A minibinder for a bacterial plasmid stabilization system protein

The binder covered a long, mostly helical face of this plasmid stabilization system protein. Aromatic and aliphatic side chains ran down the middle, charged residues lined the rim, and an exposed strand lay at one end.

Target: MELRFRESAVVDVRTFVTSYIEGFFELYSDTGIWSEDAILQNVFSNGEKLFRDLYDAIEMQLSGSRVLGRKKLDRGWYECRFRSGTRLIIVYYSEDKKARIRWIESMHIERKPIIF

Starting binder, 82 residues: MSSDFREFFREERRKFRYLRSSLKEIRKLKKELKSGGGSSRLRRKLIAALLDFKERFQKSFPGKGDPRVVDYLEKEIKEVRS

The two are predicted to dock like this:
């Protein structure tokens, strides 16, 4: 199946990335341990890896012909819950069987503290 | 906006890579400015790099990103100009 994003799912991923940066600042700016420069350096250094890990986890769970452990919702949508490492990911998707497209309609990506 | 799953993640990773590289250049210029006695050419290059990072950051994130990032960059620009 070909995976595609709806615009609402694109917004969900981008909102998560914004909260990821906010989480770094919330966790470390009040401690006095890291300068703002160091916080930003760590955010962007880890963010590229974060996106690679998200891509790999979603592709592994959703790109095949079957989606194991999916929950059927009303209106032809499905819910799939899985982890990328310790991070919970919930994907809501629909299928266009004629086009062989699995549309990622929305996503929830768990916010987790960043641990050194 | 791309609806292709692979292309979306490629573009998002590119944004982070660019911002990371931009921060490395900013840090390099700050070190050169400290050791080099504050040449006006280095000051102009540093201000340009800070403005470029700010523009890229605000374009890359919803709502122009976390305001603490923008406040930091504006503080840094002000310091270089003083």
């Amino acid at each position: 199946m070909e995976l595609r994003f709806r615009e609402s799912a694109v917004v969900d991923v981008r909102t998560f990335v914004t909260s990821y940066i906010e989480g770094f600042f919330e966790l470390y700016s009040d401690t006095g341990i890291w300068s703002e420069d160091a916080i930003l350096q760590n955010v962007f250094s880890n963010g590229e890896k974060l996106f690679r890990d998200l891509y790999d986890a979603i592709e592994m769970q959703l790109s095949g012909s079957r989606v194991l452990g999916r929950k059927k919702l009303d209106r032809g949508w499905y819910e799939c819950r899985f982890r990328s490492g310790t991070r919970l990911i919930i994907v809501y998707y629909s299928e266009d069987k004629k086009a062989r497209i699995r549309w990622i309609e929305s996503m929830h990506i768990e916010r987790k503290p960043i641990i050194f | 906006m791309s609806s292709d799953f692979r292309e979306f993640f490629r573009e998002e990773r590119r944004k982070f890579r660019y911002l990371r590289s931009s921060l490395k250049e900013i840090r390099k210029l700050k070190k050169e400015l400290k050791s080099g006695g504050g040449s006006s050419r280095l000051r102009r290059k540093l201000i340009a790099a800070l403005l470029d990072f700010k523009e890229r950051f605000q374009k890359s994130f919803p709502g122009k990103g976390d305001p603490r990032v923008v406040d930091y960059l504006e503080k840094e620009i002000k310091e270089v100009r003083s």

All structures were computed, and every statement about binding rests on a prediction for the interface, with nothing measured. Changes always refer to the binder.

The first variant combined Arg13Trp and Leu19Pro in helix 1. Arg13 had lain against target Glu48, Phe51 and Arg52, and Leu19 against target Phe44. The pair was predicted to impair binding severely. No reliable pose emerged; proline probably disrupted the helix, though the bulky tryptophan may have contributed.

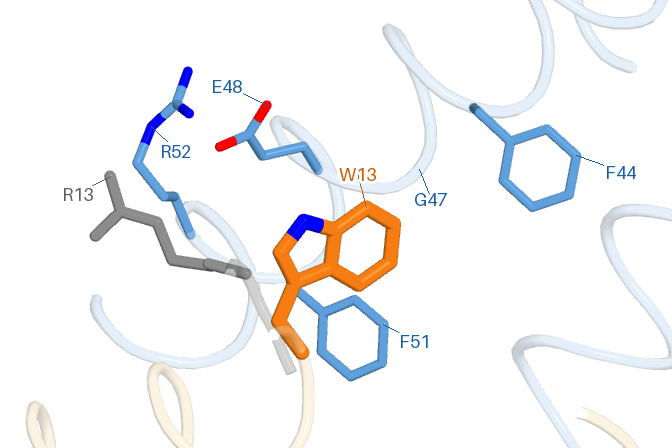
Arg13Trp near target Glu48, Phe51 and Arg52, with the old side chain gray, the new orange and the target blue. These views use one predicted model apiece and draw its polar contacts as dashes; the text follows the consensus of the predictions, so the two can differ.

Next came Asp4Glu, Phe5Tyr and Arg17Asn. Asp4 had grazed the target, Phe5 had nestled among target Leu3, Phe5, Tyr55 and Ile58, and Arg17 had paired with target Glu48. This was a far poorer predicted binder, with no dependable placement. A hydroxyl may be unwelcome in that greasy pocket.

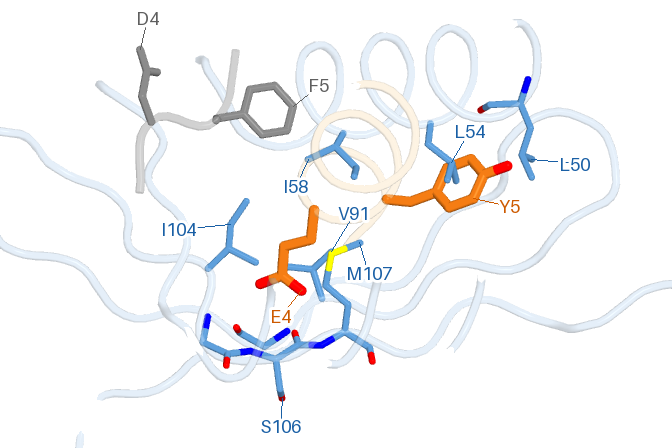
Phe5Tyr and Asp4Glu, overlaid on the earlier pose, near target Ile58 and Ile104.

Phe8Ile and Arg17His replaced a ring touching target Phe5, Val10 and Val13, and the arginine bridging to target Glu48. They were expected to reduce affinity. The pose was too uncertain to show why, although histidine would hardly sustain that salt bridge.

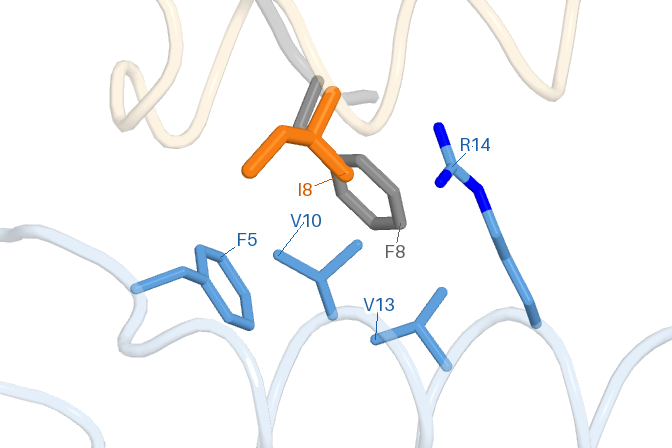
Phe8Ile beside target Phe5, Val10 and Val13.

Asp4Ala, Phe5Gln and Phe53Trp altered the peripheral aspartate, the pocket phenylalanine and a helix 2 contact with target Phe44. The complex was predicted to be greatly destabilized, and no convincing pose remained. Burying a polar amide at position 5 was one plausible cost.

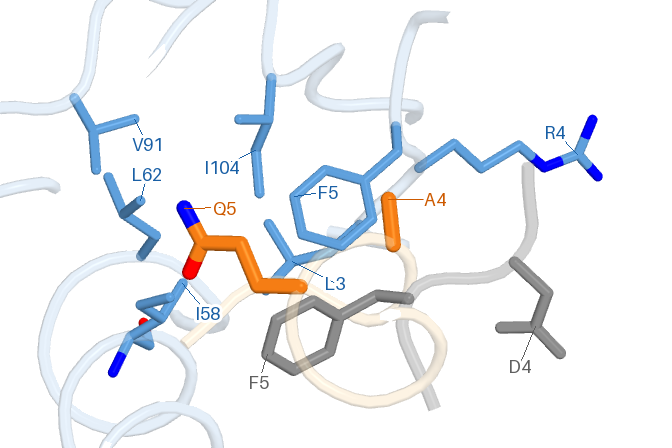
Phe5Gln and Asp4Ala, overlaid on the earlier pose, near target Leu3, Phe5 and Ile58.

Met1Gly and Asp66Glu changed two loop residues. Met1 had made no steady contact, while Asp66 had sat near target Glu22. This variant was predicted to bind more tightly and became the working design. Neither new residue held the target, but the close approach of like charges disappeared, which may have helped. Binder Phe16 and Phe57 gained contact with target Ile21, and binder Lys30 paired with target Asp37.

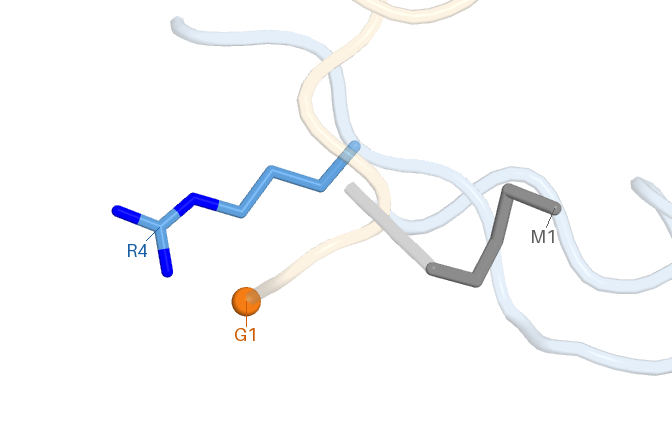
Met1Gly near target Arg4, with the old binder overlaid on the new pose.

Phe5Glu, Phe16His and Leu19Ile followed. Phe5 had filled its pocket, Phe16 had spanned target Val17, Ile21, Phe44, Gly47 and Phe51, and Leu19 had touched target Phe44. A large drop in affinity was expected. The binder could not be placed reliably, probably because two hydrophobic anchors had become polar.

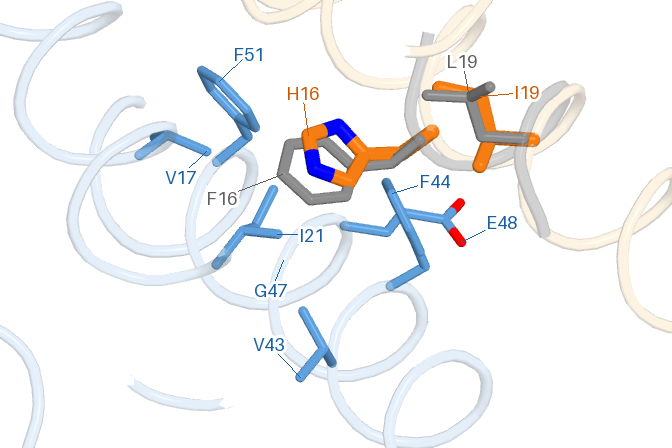
Phe16His and Leu19Ile near target Val17, Ile21, Phe44 and Phe51.

Gly1Met restored the contact-free first residue, alongside Arg20Lys and Tyr72Phe. Arg20 had bonded to target Gln41 and Glu48, and Tyr72 had rested on target Phe25, Glu36 and Leu40. Binding was predicted to weaken. Lysine lost both polar links, phenylalanine left target Phe25, and binder Glu66 approached target Glu22, so no single cause stood out.

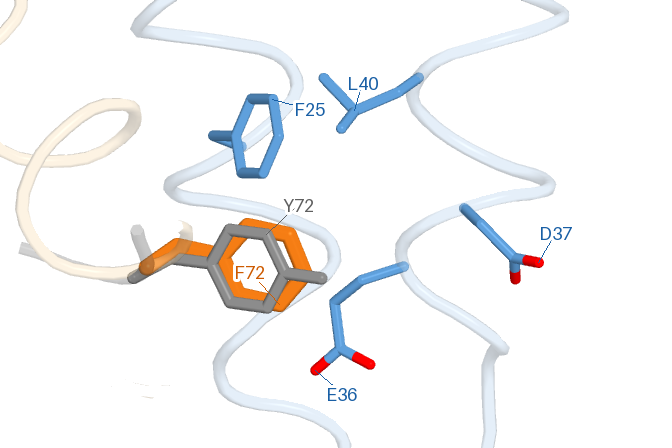
Tyr72Phe beside target Phe25, Glu36 and Leu40.

Phe9Lys and Glu12Met came together. Phe9 had covered target Phe5, Phe51, Leu54, Tyr55 and Ile58; Glu12 had paired with target Arg14 while touching target Phe51. The changes were predicted to stabilize the complex and were kept. Lys9 retained only target Tyr55, while Met12 stayed on target Phe51, joined by binder Phe8. Methionine plausibly suited that ring better than a carboxylate, though the contacts do not explain why losing so much packing was tolerated.

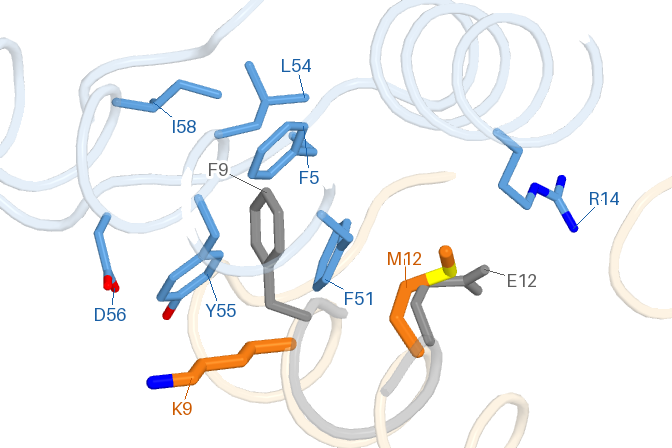
Phe9Lys and Glu12Met near target Arg14, Phe51 and Tyr55.

Phe8Tyr, Phe53Met and Glu66Lys changed residues that touched, respectively, the target's Val10 and Phe51 patch, its Phe44 and, faintly, its Glu22. The result was a poorer predicted binder. Tyr8 traded target Val13 and Phe51 for Tyr55, and binder Phe61 left target Phe44, where Met53 remained. Lys66 found no partner. The lost packing perhaps outweighed new salt bridges from binder Lys9.

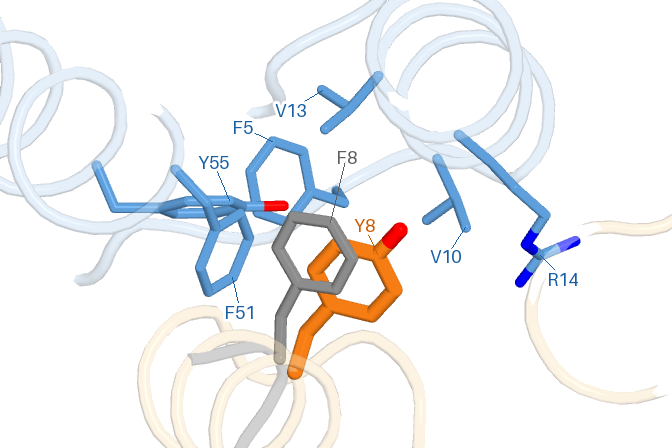
Phe8Tyr among target Val10, Val13, Phe51 and Tyr55.

Met12Leu and Phe61Trp altered a contact with target Phe51 and a loop ring set against target Val17, Thr18, Ile21 and Phe44. Much weaker binding was predicted, without a trustworthy pose. Tryptophan may have been too large, or branched leucine a poor substitute for flexible methionine.

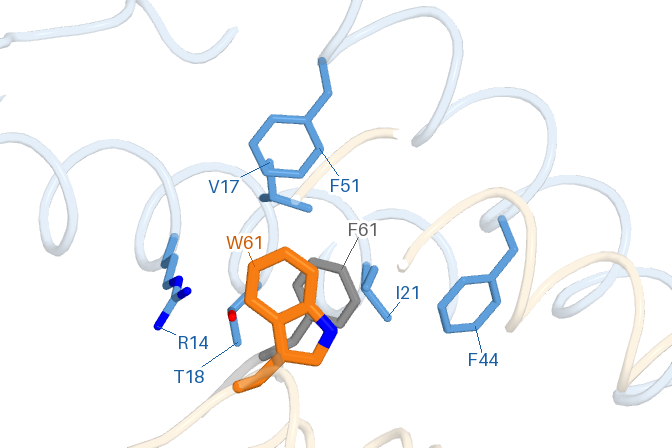
Phe61Trp near target Val17, Thr18, Ile21 and Phe44.

Pro62Val and Arg68Asn came next. Pro62 had brushed target Thr18, while Arg68 had lain on target Phe25 and bridged to target Glu26 and Asp30. These changes were expected to reduce affinity. Val62 remained marginal, and Asn68 kept the ring contact but neither salt bridge. Proline's lost rigidity could equally have been responsible.

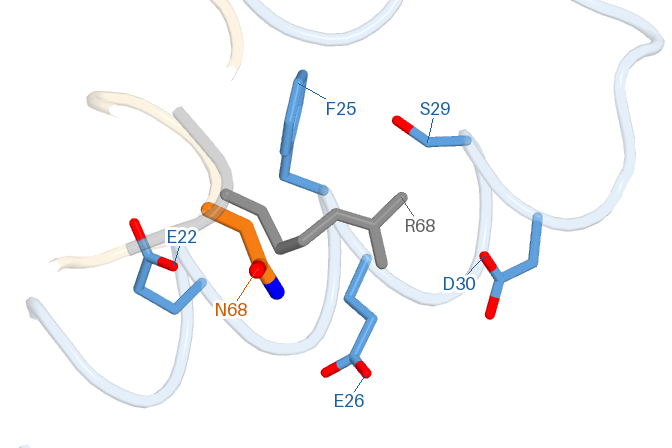
Arg68Asn beside target Phe25, Glu26 and Asp30.

Arg27His, Pro67Ser and Val69Ile were tried together. Arg27 had leaned on target Gln41, Pro67 had skimmed target Glu22, and Val69 had touched target Glu22, Phe25 and Leu40. The trio was predicted to improve binding and entered the working design. His27 hydrogen-bonded to target Gln41 and Ser67 to target Glu22, while Ile69 reached target Ile21. The extra methyl and the new bonds probably all suited this mixed surface.

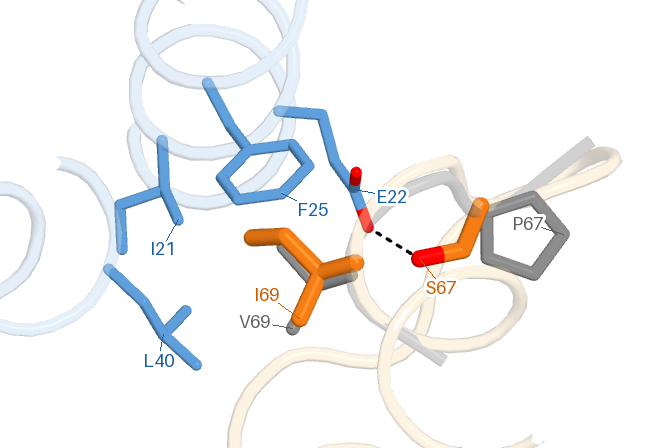
Val69Ile and Pro67Ser near target Ile21, Glu22, Phe25 and Leu40.

Asp4Ser and Gly63Ala changed an aspartate near target Glu2 and a glycine grazing target Thr18. Predicted affinity was essentially unchanged, and neither was kept. Both new residues stayed peripheral, suggesting that the repulsion removed had mattered little.

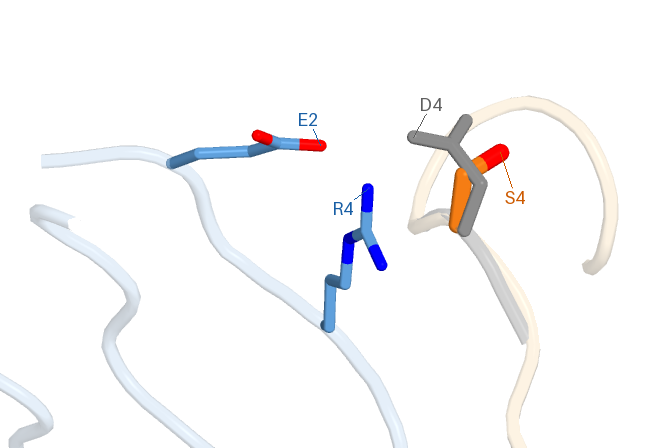
Asp4Ser near target Glu2 and Arg4.

Arg68Met and Ile69Tyr replaced the arginine bridging to target Glu26 and Asp30 and the isoleucine fitted against target Ile21, Phe25 and Leu40. They were predicted to destabilize the complex greatly. No credible pose survived; tyrosine probably overfilled a space suited to smaller aliphatic residues.

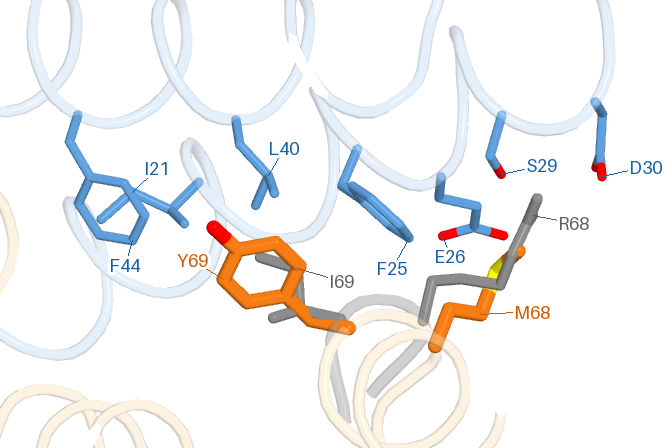
Ile69Tyr and Arg68Met near target Ile21, Phe25, Glu26 and Leu40.

Phe8Ile returned with Lys9Met and Phe16Ser. Phe8 had touched target Val10 and Phe51, Lys9 target Tyr55, and Phe16 target Ile21, Phe44, Gly47 and Glu48. This variant was predicted to bind far more weakly. Ile8 and Met9 both packed on target Phe51, but Ser16 scarcely reached the surface, making the missing ring the likeliest cause.

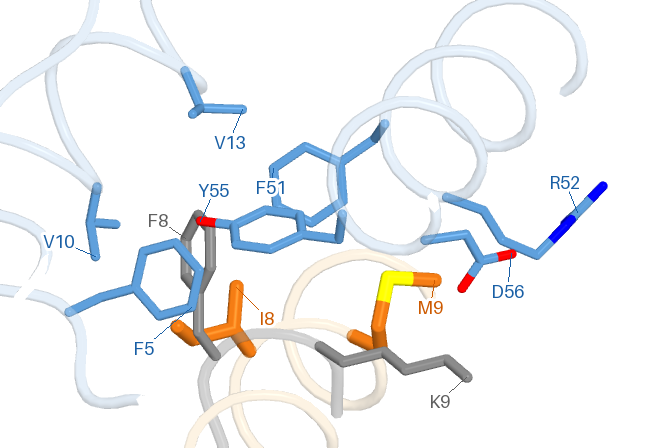
Phe8Ile and Lys9Met near target Val10, Phe51, Arg52 and Tyr55.

Ser3Glu, Arg20Leu and Arg68Asp were then combined. Ser3 had paired through its backbone with target Phe5, and the arginines had bridged to target Glu48, Glu26 and Asp30. Predicted binding held steady, and the working design stayed. The backbone bond persisted, Leu20 packed on target Phe44, and Asp68 stayed on target Phe25 despite nearby target Glu26. Those exposed salt bridges were apparently dispensable, weakening them as explanations for earlier losses.

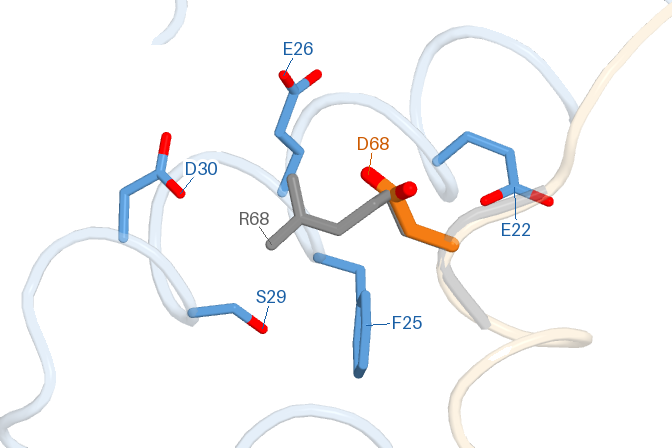
Arg68Asp beside target Phe25, Glu26 and Asp30.

Arg13Ala, Leu23Phe and Ser67Ala altered a faint contact with target Glu48, packing on target Leu40 and Phe44, and the hydrogen bond to target Glu22. They were predicted to impair binding. Ala13 stayed marginal and Ala67 lost the bond. Phe23 shifted toward target Asp37 and Gln41, and both it and binder Phe61 left target Phe44. Either loss could have mattered.

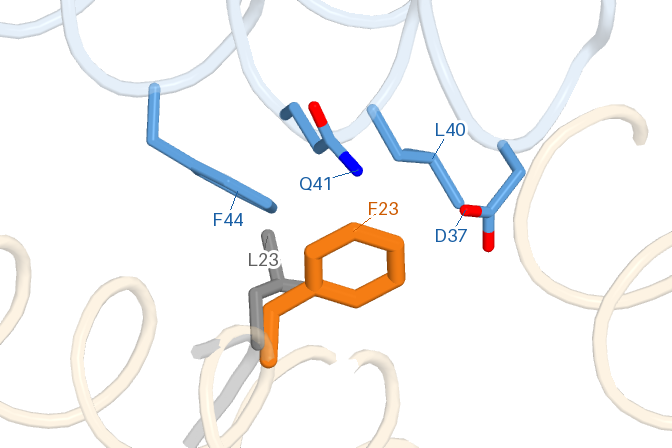
Leu23Phe near target Asp37, Leu40, Gln41 and Phe44.

Phe5Leu, Phe8Asn and Phe16Tyr replaced the rings in the target's Leu3 and Ile58 pocket, on its Val10 patch and beside its Gly47. The set was expected to enhance affinity and was retained. Leu5 kept most of the pocket contacts, Asn8 moved to target Tyr55, and Tyr16 added target Val17 and Phe51. Binder Met12 also reached target Val17, and binder Lys9 paired with target Asp56. Broader central packing may have compensated for the smaller residues.

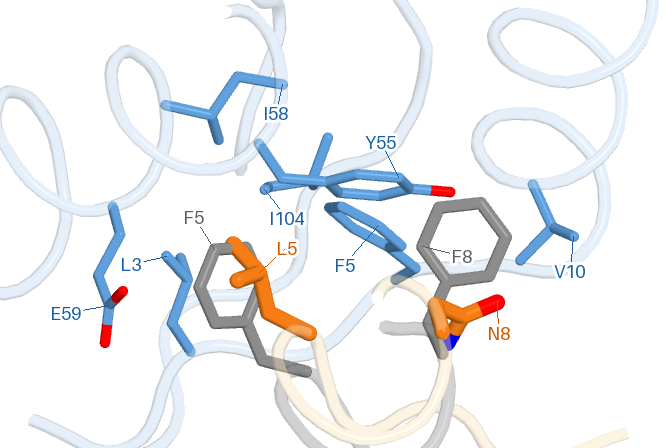
Phe5Leu and Phe8Asn near target Leu3, Phe5, Tyr55 and Ile58.

That variant was the best overall, a far better predicted binder than the start, with a confidently modelled interface.

Final binder: GSSDLRENKREMRRKYRYLRSSLKEIHKLKKELKSGGGSSRLRRKLIAALLDFKERFQKSFPGKGESRIVDYLEKEIKEVRS

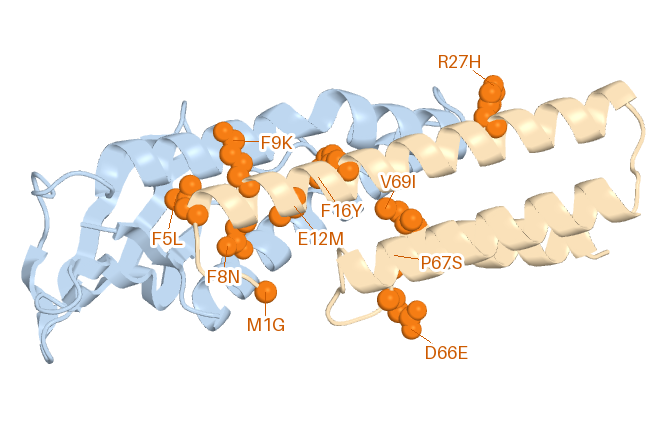
The final complex, with the target pale blue, the binder pale orange and changed side chains as orange spheres.

Because changes always came in groups, individual preferences remain inferences. The predictions favor continuous hydrophobic cover of the target's Val17, Ile21, Phe44 and Phe51, supplied by binder methionine at 12, tyrosine or phenylalanine at 16, and phenylalanines at 57 and 61. At one end, they favor leucine or phenylalanine at binder position 5, beside a backbone pairing with the target's strand. At the other, they favor binder Leu23, Ile69 and Tyr72 around target Leu40, with Ser67 bonding to target Glu22. Binder positions 8 and 9 could be polar, and the salt bridges from 20 and 68 seemed optional. The predictions argue against polar residues at binder position 5, serine or histidine at 16, proline within helix 1, and larger rings at 23, 61 or 69.